Redesigning a nanobody against a bacterial cupin protein

The target was a bacterial cupin type-2 domain-containing protein: MSILSIESSFIQIRDYIEYPSLGILSKVLLKDCNCQYTLFCLAEGTKISEHTANRNAIINVLEGEGLLILEEKKITLIQGIFAVIPSNAPHSLHAHTNLSFLLTLSANS

The starting nanobody, numbered sequentially along its chain, was: EVQLVESGGGLVQPGGSLRLSCAASGFSFNLFSMSWVRQAPGKGLEWIGEIDFLEDENYNPSLKSLVTISRDNSKNTLYLQMNSLRAEDTATYYCTAEQSYTVPGHKPLEYWGQGTTVTVSS

Here is the predicted structure of the unmutated complex.
């Protein structure tokens, strides 16, 4: 299922970025008992509707442009953005171009 | 062709346990929120709970202590574990799938299985 296992290793994430003609492609890069690291590649125009997550989430934007609405704050997504989404915080996301980001889900501690 | 096929239904005694399965094919299972819904004879639909594309679980509060939903994305399979079954849990149990995102010009896709019947009776 995941691209990596827990061991000393590395990948070039950019080599895994792939955009569908419509919607989302996702790839689980690594999953352990505390965290899951998933690459999300959204086609231009895709919207993830407002929701919450039970775990803390971090978005690291790899390429493209979009909008994250987090607890009614508007955050422009561009390469290099590091966004923290606390558990149970309402958020939505809209890809303005093809947009890729790393999603890290971590257990509440 | 999209398919959701429930299995594991049947006759069970009061106080017993049962695990239902829903095998999915024909769509990107990991990007869909999966739910269980039931319909008792002569009653309306009752939402049991969901496990979303992030694997977070949400339950009908009245059933929360009696059921557990899980998914295995490697097998494209959704599960429902039911415990301490009662006569009022007799119903047809449906698996549903809803796309977790929208695209321009398209409504989110939603699929339903044909159901599996559970009868709780002595």
């Amino acid at each position: 299922m995941s691209i990596l296992s827990i061991e000393s290793s590395f990948i070039q994430i950019r080599d895994y970025i792939e955009y569908p003609s419509l919607g989302i492609l996702s790839k689980v890069l690594l999953k352990d008992c505390n965290c899951q690291y998933t690459l999300f590649c959204l086609a231009e125009g895709t919207k993830i509707s407002e929701h919450t997550a039970n775990r803390n989430a971090i978005i690291n934007v790899l390429e493209g442009e979009g909008l994250l609405i987090l607890e009614e704050k508007k955050i422009t997504l561009i390469q290099g953005i590091f966004a923290v989404i606390p558990s149970n915080a309402p958020h939505s996301l809209h890809a303005h171009t093809n947009l890729s980001f790393l999603l890290t889900l971590s257990a509440n501690s | 062709e999209v398919q959701l096929v429930e299995s594991g239904g049947g006759l069970v005694q009061p106080g017993g346990s049962l695990r239902l399965s829903c095998a999915a094919s024909g769509f990107s299972f990991n990007l869909f929120s999966m739910s269980w819904v039931r319909q008792a004879p002569g009653k309306g639909l009752e939402w049991i709970g969901e496990i979303d594309f992030l694997e977070d679980e949400n339950y009908n509060p009245s059933l929360k202590s009696l059921v557990t939903i899980s998914r295995d994305n490697s097998k494209n399979t959704l599960y429902l574990q039911m415990n301490s079954l009662r006569a009022e849990d007799t119903a047809t149990y449906y698996c549903t799938a809803e796309q977790s995102y929208t695209v321009p010009g398209h409504k989110p896709l939603e699929y339903w299985g044909q159901g599996t019947t559970v009868t709780v009776s002595s």

Every structure and every effect on binding described here was predicted by computer rather than measured.

The first step, Glu57→Tyr in the binder's CDR2 loop, scored level with the starting design. Both side chains only grazed the target's Asn54, so the aromatic ring apparently had little to work with. The binder's Leu54 picked up a contact with the target's Ala53, to no net benefit, and the starting sequence remained the working design.

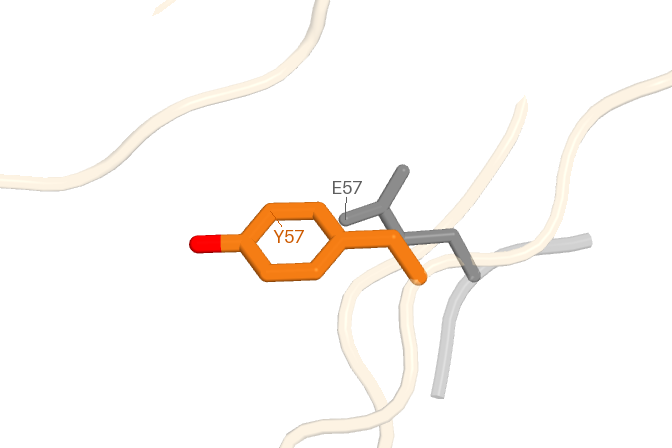
Glu57→Tyr, with the old side chain in gray and the new one in orange; target residues, blue in close-ups, are too distant to be drawn here. Only one of the repeated predictions is pictured each time, with dashes for its possible hydrogen bonds; a bond that most other predictions lack is treated as absent in the text.

Glu55→Leu, in the same loop, came out far behind in the prediction. The glutamate had formed a salt bridge with the target's Lys31, which an uncharged leucine cannot do. That loss may have contributed, but the variant could not be placed reliably on the target, so there were no new contacts to examine.

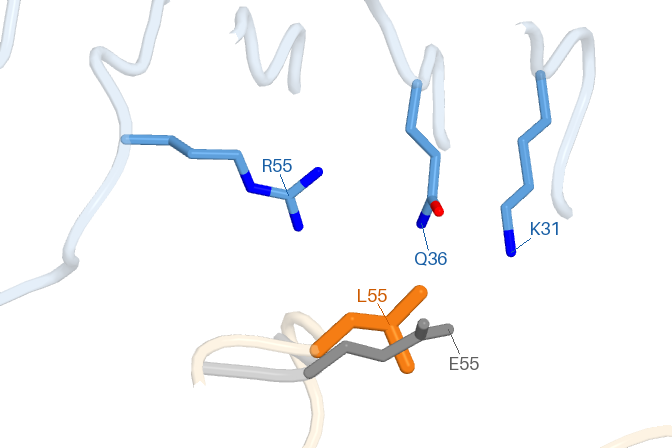
Glu55→Leu, shown with the target's Lys31, Gln36 and Arg55.

Glu55→Arg reversed the charge at that position and scored far below the working design. Again, no dependable binding arrangement emerged. A positive side chain would plausibly be unwelcome near the target's Lys31, although the leucine result suggested that losing glutamate was costly even without repulsion. The binder kept Glu55.

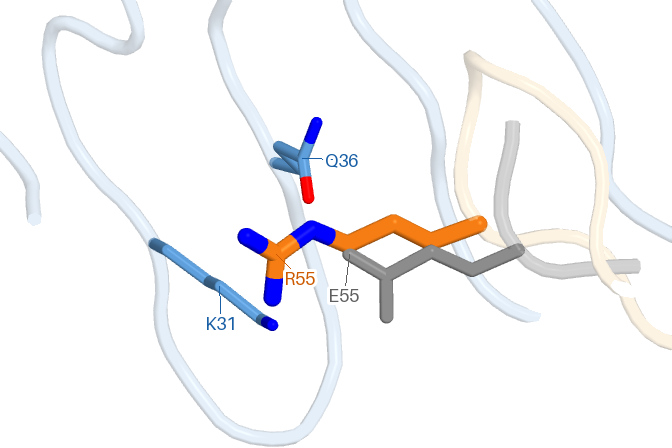
Glu55→Arg beside Lys31 and Gln36 of the target.

Next came Asp52→His in CDR2, which was predicted to weaken binding and was dropped. The aspartate had no consistent partner, whereas histidine lay against the target's His51, and the binder's Phe53 and Leu54 gained hydrophobic contacts. However, Leu54 lost its backbone hydrogen bond to the target's Arg55, and the binder's Asp56 lost its hold on the target's Asn54. The added packing apparently did not repay the disturbance further along the loop.

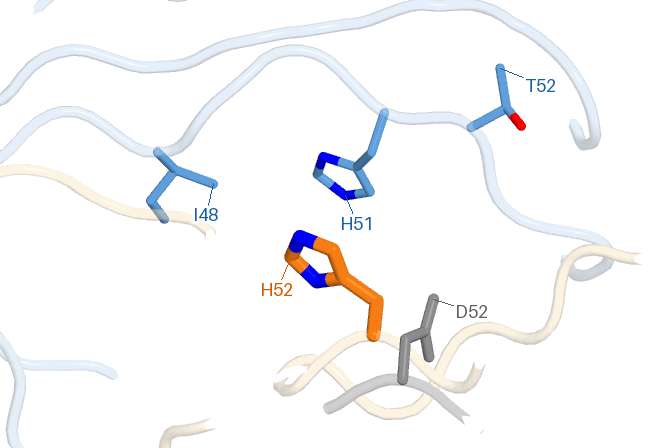
Asp52→His with the target's Ile48, His51 and Thr52.

In CDR3, Ser100→Thr made no appreciable difference to the prediction. Serine had brushed the target's Ile48 and Ser49, while threonine formed a backbone-to-backbone hydrogen bond with that Ser49. Such a bond does not directly use threonine's extra methyl group, and it brought no evident advantage. The working design retained serine.

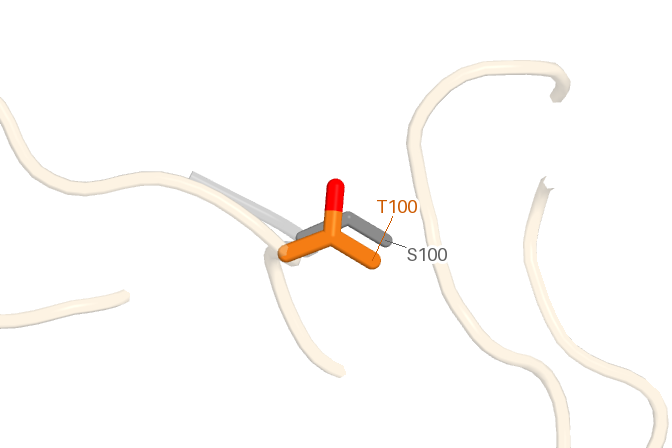
Ser100→Thr, with no target residue near enough to be drawn.

Back in CDR2, Asp56→Thr scored about the same as the working design and was not adopted. Like aspartate, threonine rested against the target's Asn54 and hydrogen-bonded to its backbone. Since a neutral residue of similar size did the same job, the negative charge seemed unimportant here.

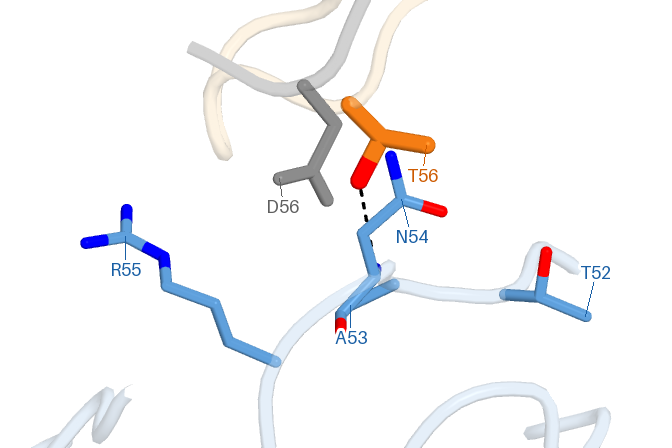
Asp56→Thr alongside the target's Thr52, Ala53, Asn54 and Arg55.

With Asn30→Tyr in CDR1, the design fell far behind in the prediction. Asparagine had made a hydrogen bond to the target's Ser26, and the tyrosine variant had no trustworthy placement on the target. The ring may have been too bulky for this small polar contact, though no reliable structure was available to confirm that. Asparagine stayed.

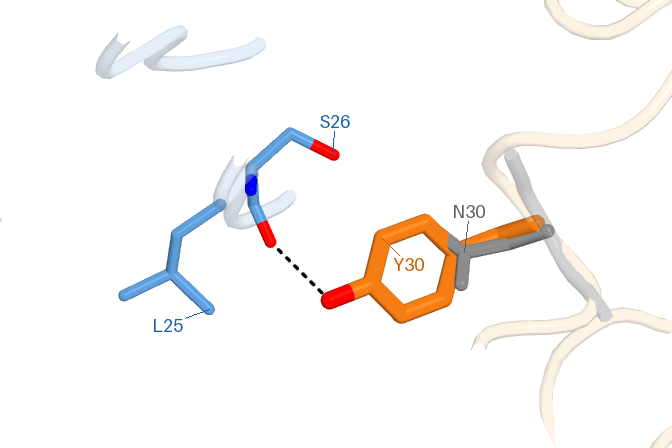
Asn30→Tyr near the target's Leu25 and Ser26.

Asp56→Gly removed a CDR2 side chain altogether and came out ahead in the prediction. In place of aspartate's contacts with the target's Asn54, glycine made a backbone-to-backbone hydrogen bond with the target's Thr52. Its neighbors settled differently too: the binder's Asp52 and Leu54 both met the target's His51, and the binder's Phe53 reached the target's Ile48.

The binder gave up the backbone hydrogen bond from Leu54 to the target's Arg55 and the salt bridge from Glu55 to the target's Lys31, so that bridge was dispensable in this arrangement. Glycine takes up little room and allows backbone angles that other residues disfavor, which probably let the loop fit better around the target's His51 and Thr52. The Gly56 variant became the working design.

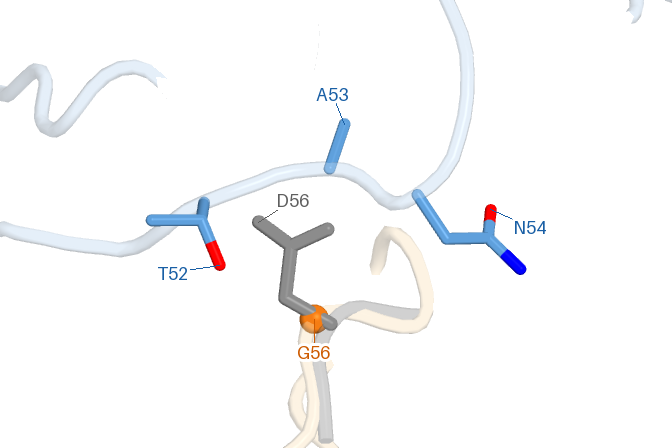
Asp56→Gly with the target's Thr52, Ala53 and Asn54, the old binder overlaid on the new pose.

On that background, Leu54→Arg in CDR2 was predicted to weaken binding greatly. Leucine had nestled against the target's His51, Ala53 and Leu103, its backbone hydrogen-bonded to that of the target's Asn54. Arginine kept the packing partners and added a hydrogen bond to the target's His91, but lacked the backbone bond. Putting a long, charged side chain into this partly hydrophobic spot likely cost more than the new bond returned.

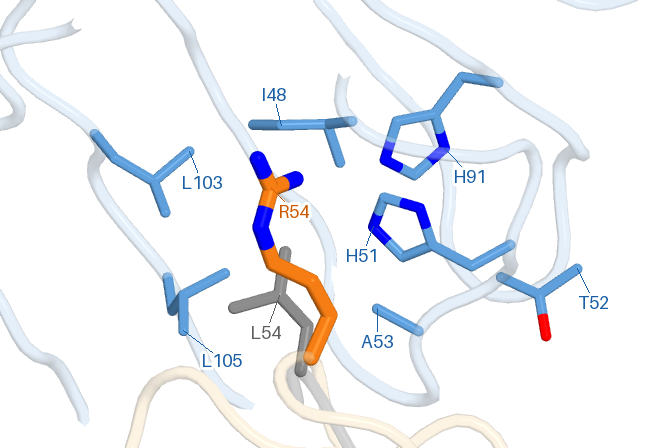
Leu54→Arg among target residues including His51, Ala53, His91 and Leu103.

An aromatic change at the same position, Leu54→Tyr, scored far below the working design. Tyrosine touched the target's His51, Leu103 and Leu105 but no longer Ala53, and its backbone bonded to the target's Arg55 instead of Asn54. Nearby, the binder's Asp52 parted from the target's His51, and the binder's Glu55 from the target's Asn54. Both replacements were larger and more polar than leucine, suggesting a site suited to a medium-sized hydrophobic side chain. Leucine was kept.

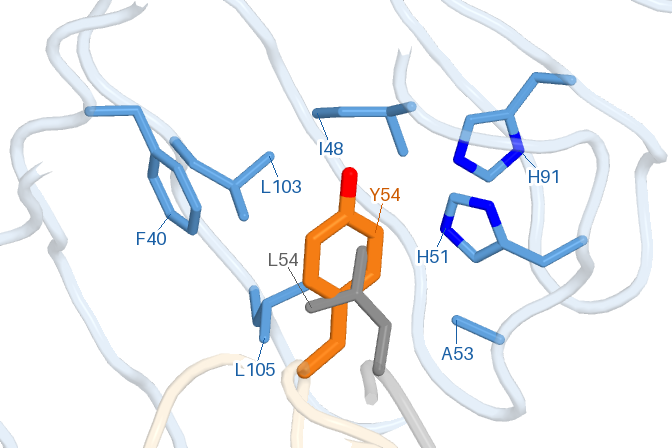
Leu54→Tyr among target residues including His51, Ala53, Leu103 and Leu105.

Phe53→Tyr added a hydroxyl group to the neighboring CDR2 residue and came out behind in the prediction. The ring still sat against the target's Phe40, Ile48 and His51, and tyrosine even gained a hydrogen bond to that histidine. The contacts alone did not explain the setback. One possibility was the cost of stripping water from a hydroxyl in largely nonpolar surroundings. The change was discarded.

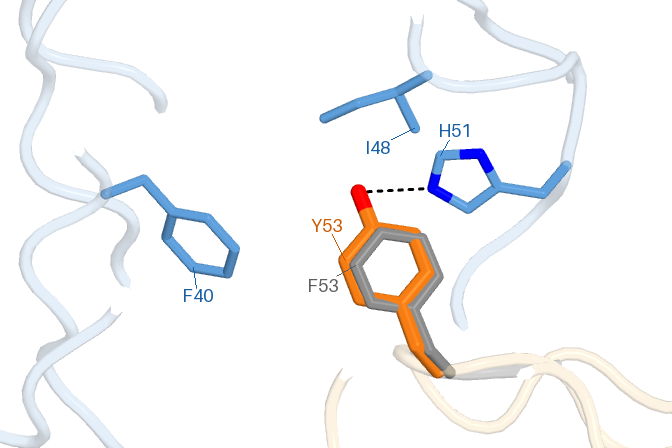
Phe53→Tyr with Phe40, Ile48 and His51 of the target.

In CDR1, Leu31→Trp sharply weakened predicted binding. Leucine had leaned on the target's Ile24, and tryptophan reached both that residue and the target's Phe40. Meanwhile the binder's Phe53 lost its own contact with Phe40, and the binder's Asn30 lost its hydrogen bond to the target's Ser26. The large indole seemed to win space at its neighbors' expense, and leucine remained in place.

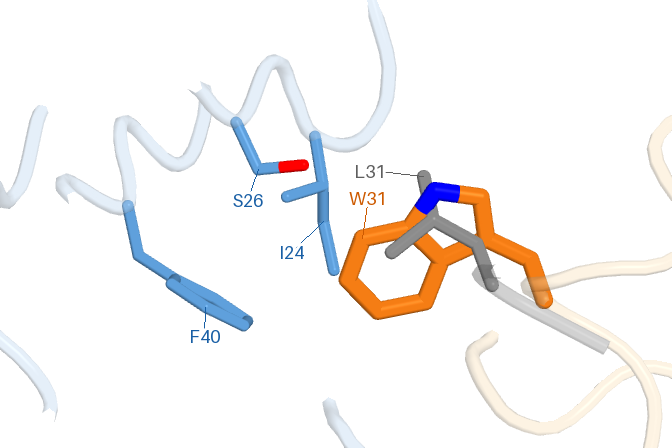
Leu31→Trp with the target's Ile24, Ser26 and Phe40.

The next step, Gly56→Glu in CDR2, scored far below the working design and was set aside. Glutamate touched the target's Ala53 and Asn54, hydrogen-bonded to the latter's backbone and formed a salt bridge with the target's Arg55. The starting design's links from the binder's Leu54 and Glu55 to the target's Arg55 and Lys31 also returned. But glycine's bond to the target's Thr52 was gone, and the binder's Asp52, Phe53 and Leu54 all lost their packing against the target's His51. The loop appeared to have slipped back toward its earlier arrangement, which salt bridges could not make up for.

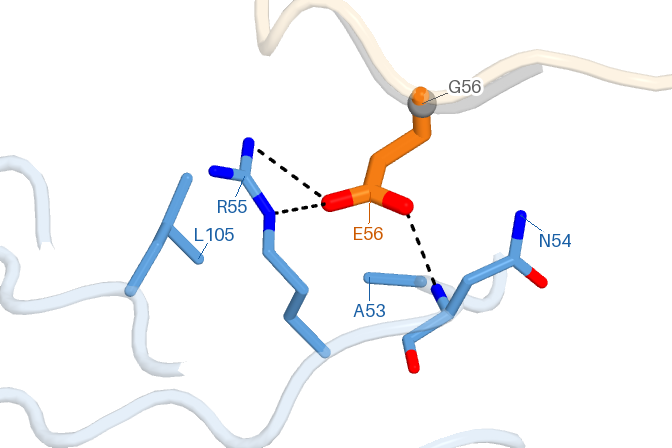
Gly56→Glu with the target's Ala53, Asn54, Arg55 and Leu105, the old binder overlaid on the new pose.

Asp52→Ser, also in CDR2, was predicted to strengthen binding. In the working design, aspartate had rested on the target's His51 and hydrogen-bonded to the backbone of the target's Thr52. Serine kept the hydrogen bond without the packing, so no added contact accounted for the gain. A small, neutral side chain may have supplied that bond without the cost of partly burying a charge, and a preference for small size would also fit the earlier histidine result. Ser52 joined Gly56 in the working design.

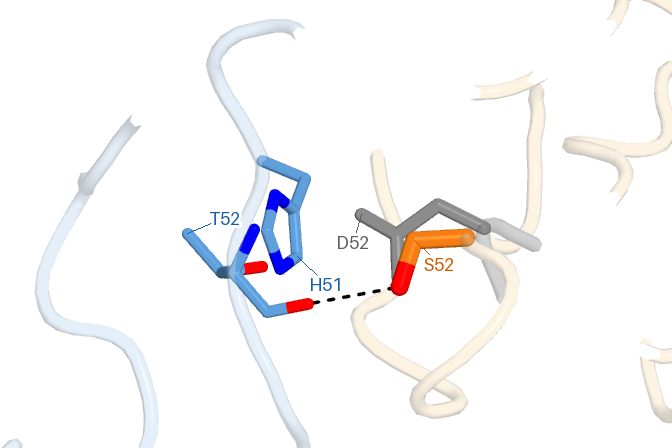
Asp52→Ser beside the target's His51 and Thr52.

His106→Arg in CDR3 left the prediction essentially where it was. Histidine had made no lasting contact with the target, and the longer arginine only skimmed the target's Leu22. The position seemed too peripheral for the added length and charge to matter, and the change was not carried forward.

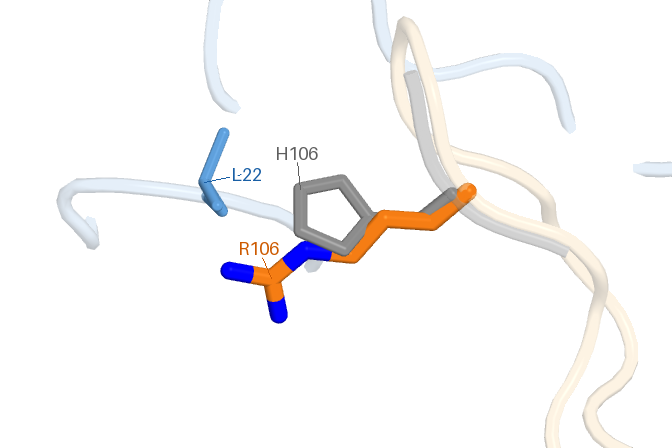
His106→Arg with the target's Leu22.

Another CDR3 change, Thr102→Glu, scored on a par with the working design. Both residues hydrogen-bonded through their backbone to the backbone of the target's Lys47, an interaction that requires no particular side chain. Glutamate formed no salt bridge with that lysine despite their opposite charges. Threonine was retained.

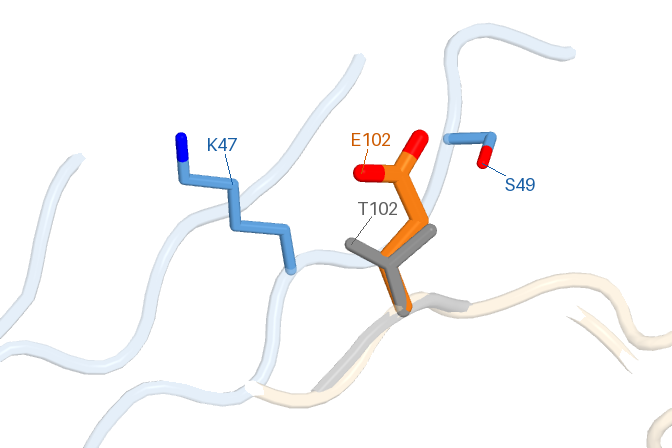
Thr102→Glu near the target's Lys47 and Ser49.

Asn30→His in CDR1 came out neither ahead nor behind in the prediction, leaving the working design as it was. Histidine preserved asparagine's hydrogen bond to the target's Ser26. Both side chains can donate and accept hydrogen bonds, and both are shorter than tyrosine, so the position appeared to accommodate polar residues of modest size.

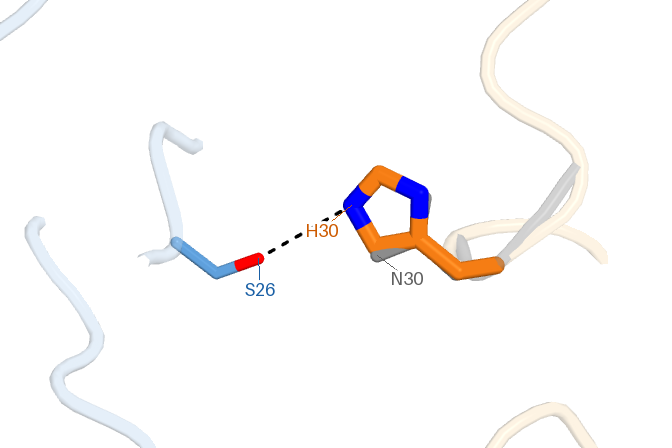
Asn30→His next to the target's Ser26.

Gly56→Ile put a branched, hydrophobic residue into CDR2 and scored far below the working design. Where glycine had bonded to the backbone of the target's Thr52, the variant yielded no reliable complex to inspect. Isoleucine's bulk and restricted backbone were plausibly a poor match for this part of the loop, and it was rejected.

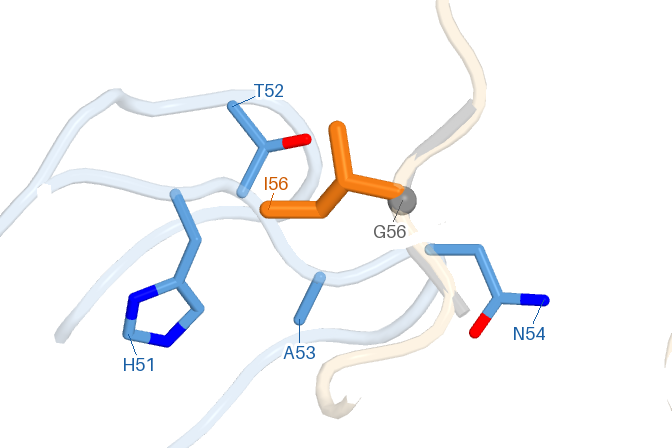
Gly56→Ile with the target's His51, Thr52, Ala53 and Asn54, the variant overlaid on the earlier design's pose.

Gly56→Asp restored the original residue, now in the presence of Ser52, and came out far behind in the prediction. Aspartate touched the target's Ala53 and Asn54 and bonded to the latter's backbone, while the binder's Glu55 regained its salt bridge to the target's Lys31. The hydrogen bonds from binder positions 52 and 56 to the target's Thr52 disappeared, as did the packing of the binder's Phe53 and Leu54 against the target's Ile48 and His51, respectively. Serine's hydrogen bond thus seemed to depend on the loop arrangement that glycine allowed, and glycine stayed.

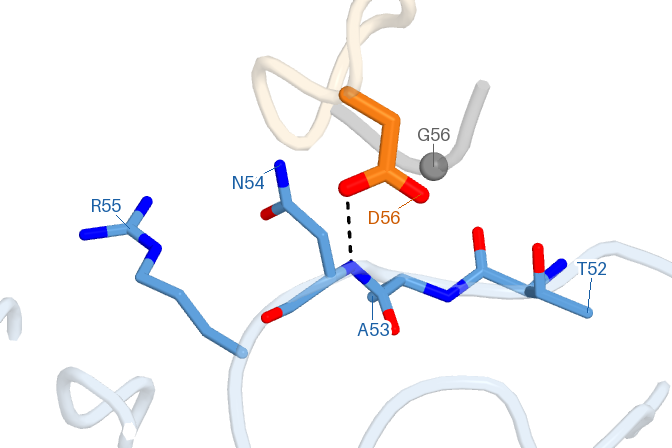
Gly56→Asp alongside the target's Thr52, Ala53, Asn54 and Arg55.

The best design overall carried Asp52→Ser/Asp56→Gly. It scored far above the starting nanobody, and its interface was predicted with confidence.

Its sequence was: EVQLVESGGGLVQPGGSLRLSCAASGFSFNLFSMSWVRQAPGKGLEWIGEISFLEGENYNPSLKSLVTISRDNSKNTLYLQMNSLRAEDTATYYCTAEQSYTVPGHKPLEYWGQGTTVTVSS

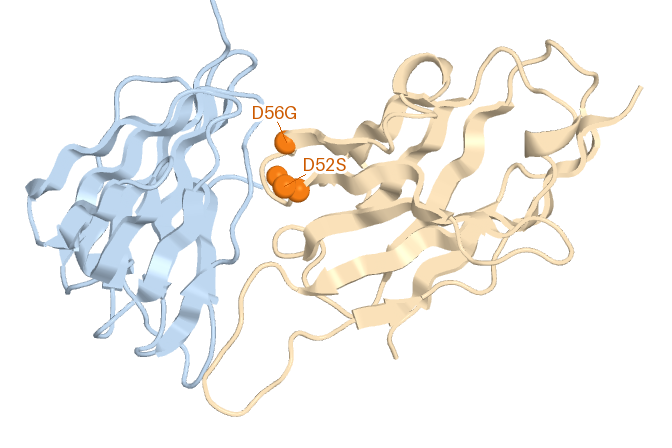
The whole final complex, with the target in pale blue, the binder in pale orange and the side chains that differ from the start as orange spheres.

Against this target, the predictions favored a CDR2 that fitted closely around the target's His51 and Thr52. That meant glycine at binder position 56 and, alongside it, a small, neutral hydrogen-bonding residue at 52. Between them, the binder's Phe53 supplied a nonpolar ring for the target's Phe40, Ile48 and His51, and its Leu54 a medium-sized aliphatic side chain for the target's His51, Ala53 and Leu103. The binder's Glu55, which ended up hydrogen-bonded to the target's Asn54, was strongly preferred to leucine or arginine, though these were tried only in the starting design.

In CDR1, the predictions favored a compact polar residue at position 30, facing the target's Ser26, and leucine over tryptophan at 31, against the target's Ile24. In CDR3, positions 100 and 102 bonded through their backbones to the target's Ser49 and Lys47, and each tolerated the alternative tried. The binder's Tyr101, Val103 and Pro104 covered a target patch including Leu22, Ile24, Gly45 and Thr46, but were never varied, so their preferences remained unknown.

What the predictions disfavored was a side chain at binder position 56, large aromatics at 30 and 31, histidine at 52, and extra bulk or polarity at 53 and 54. Several such changes gained a contact and still came out behind, so a new hydrogen bond or salt bridge was a poor guide unless the fit of the surrounding loop and the chemistry of the site were weighed with it.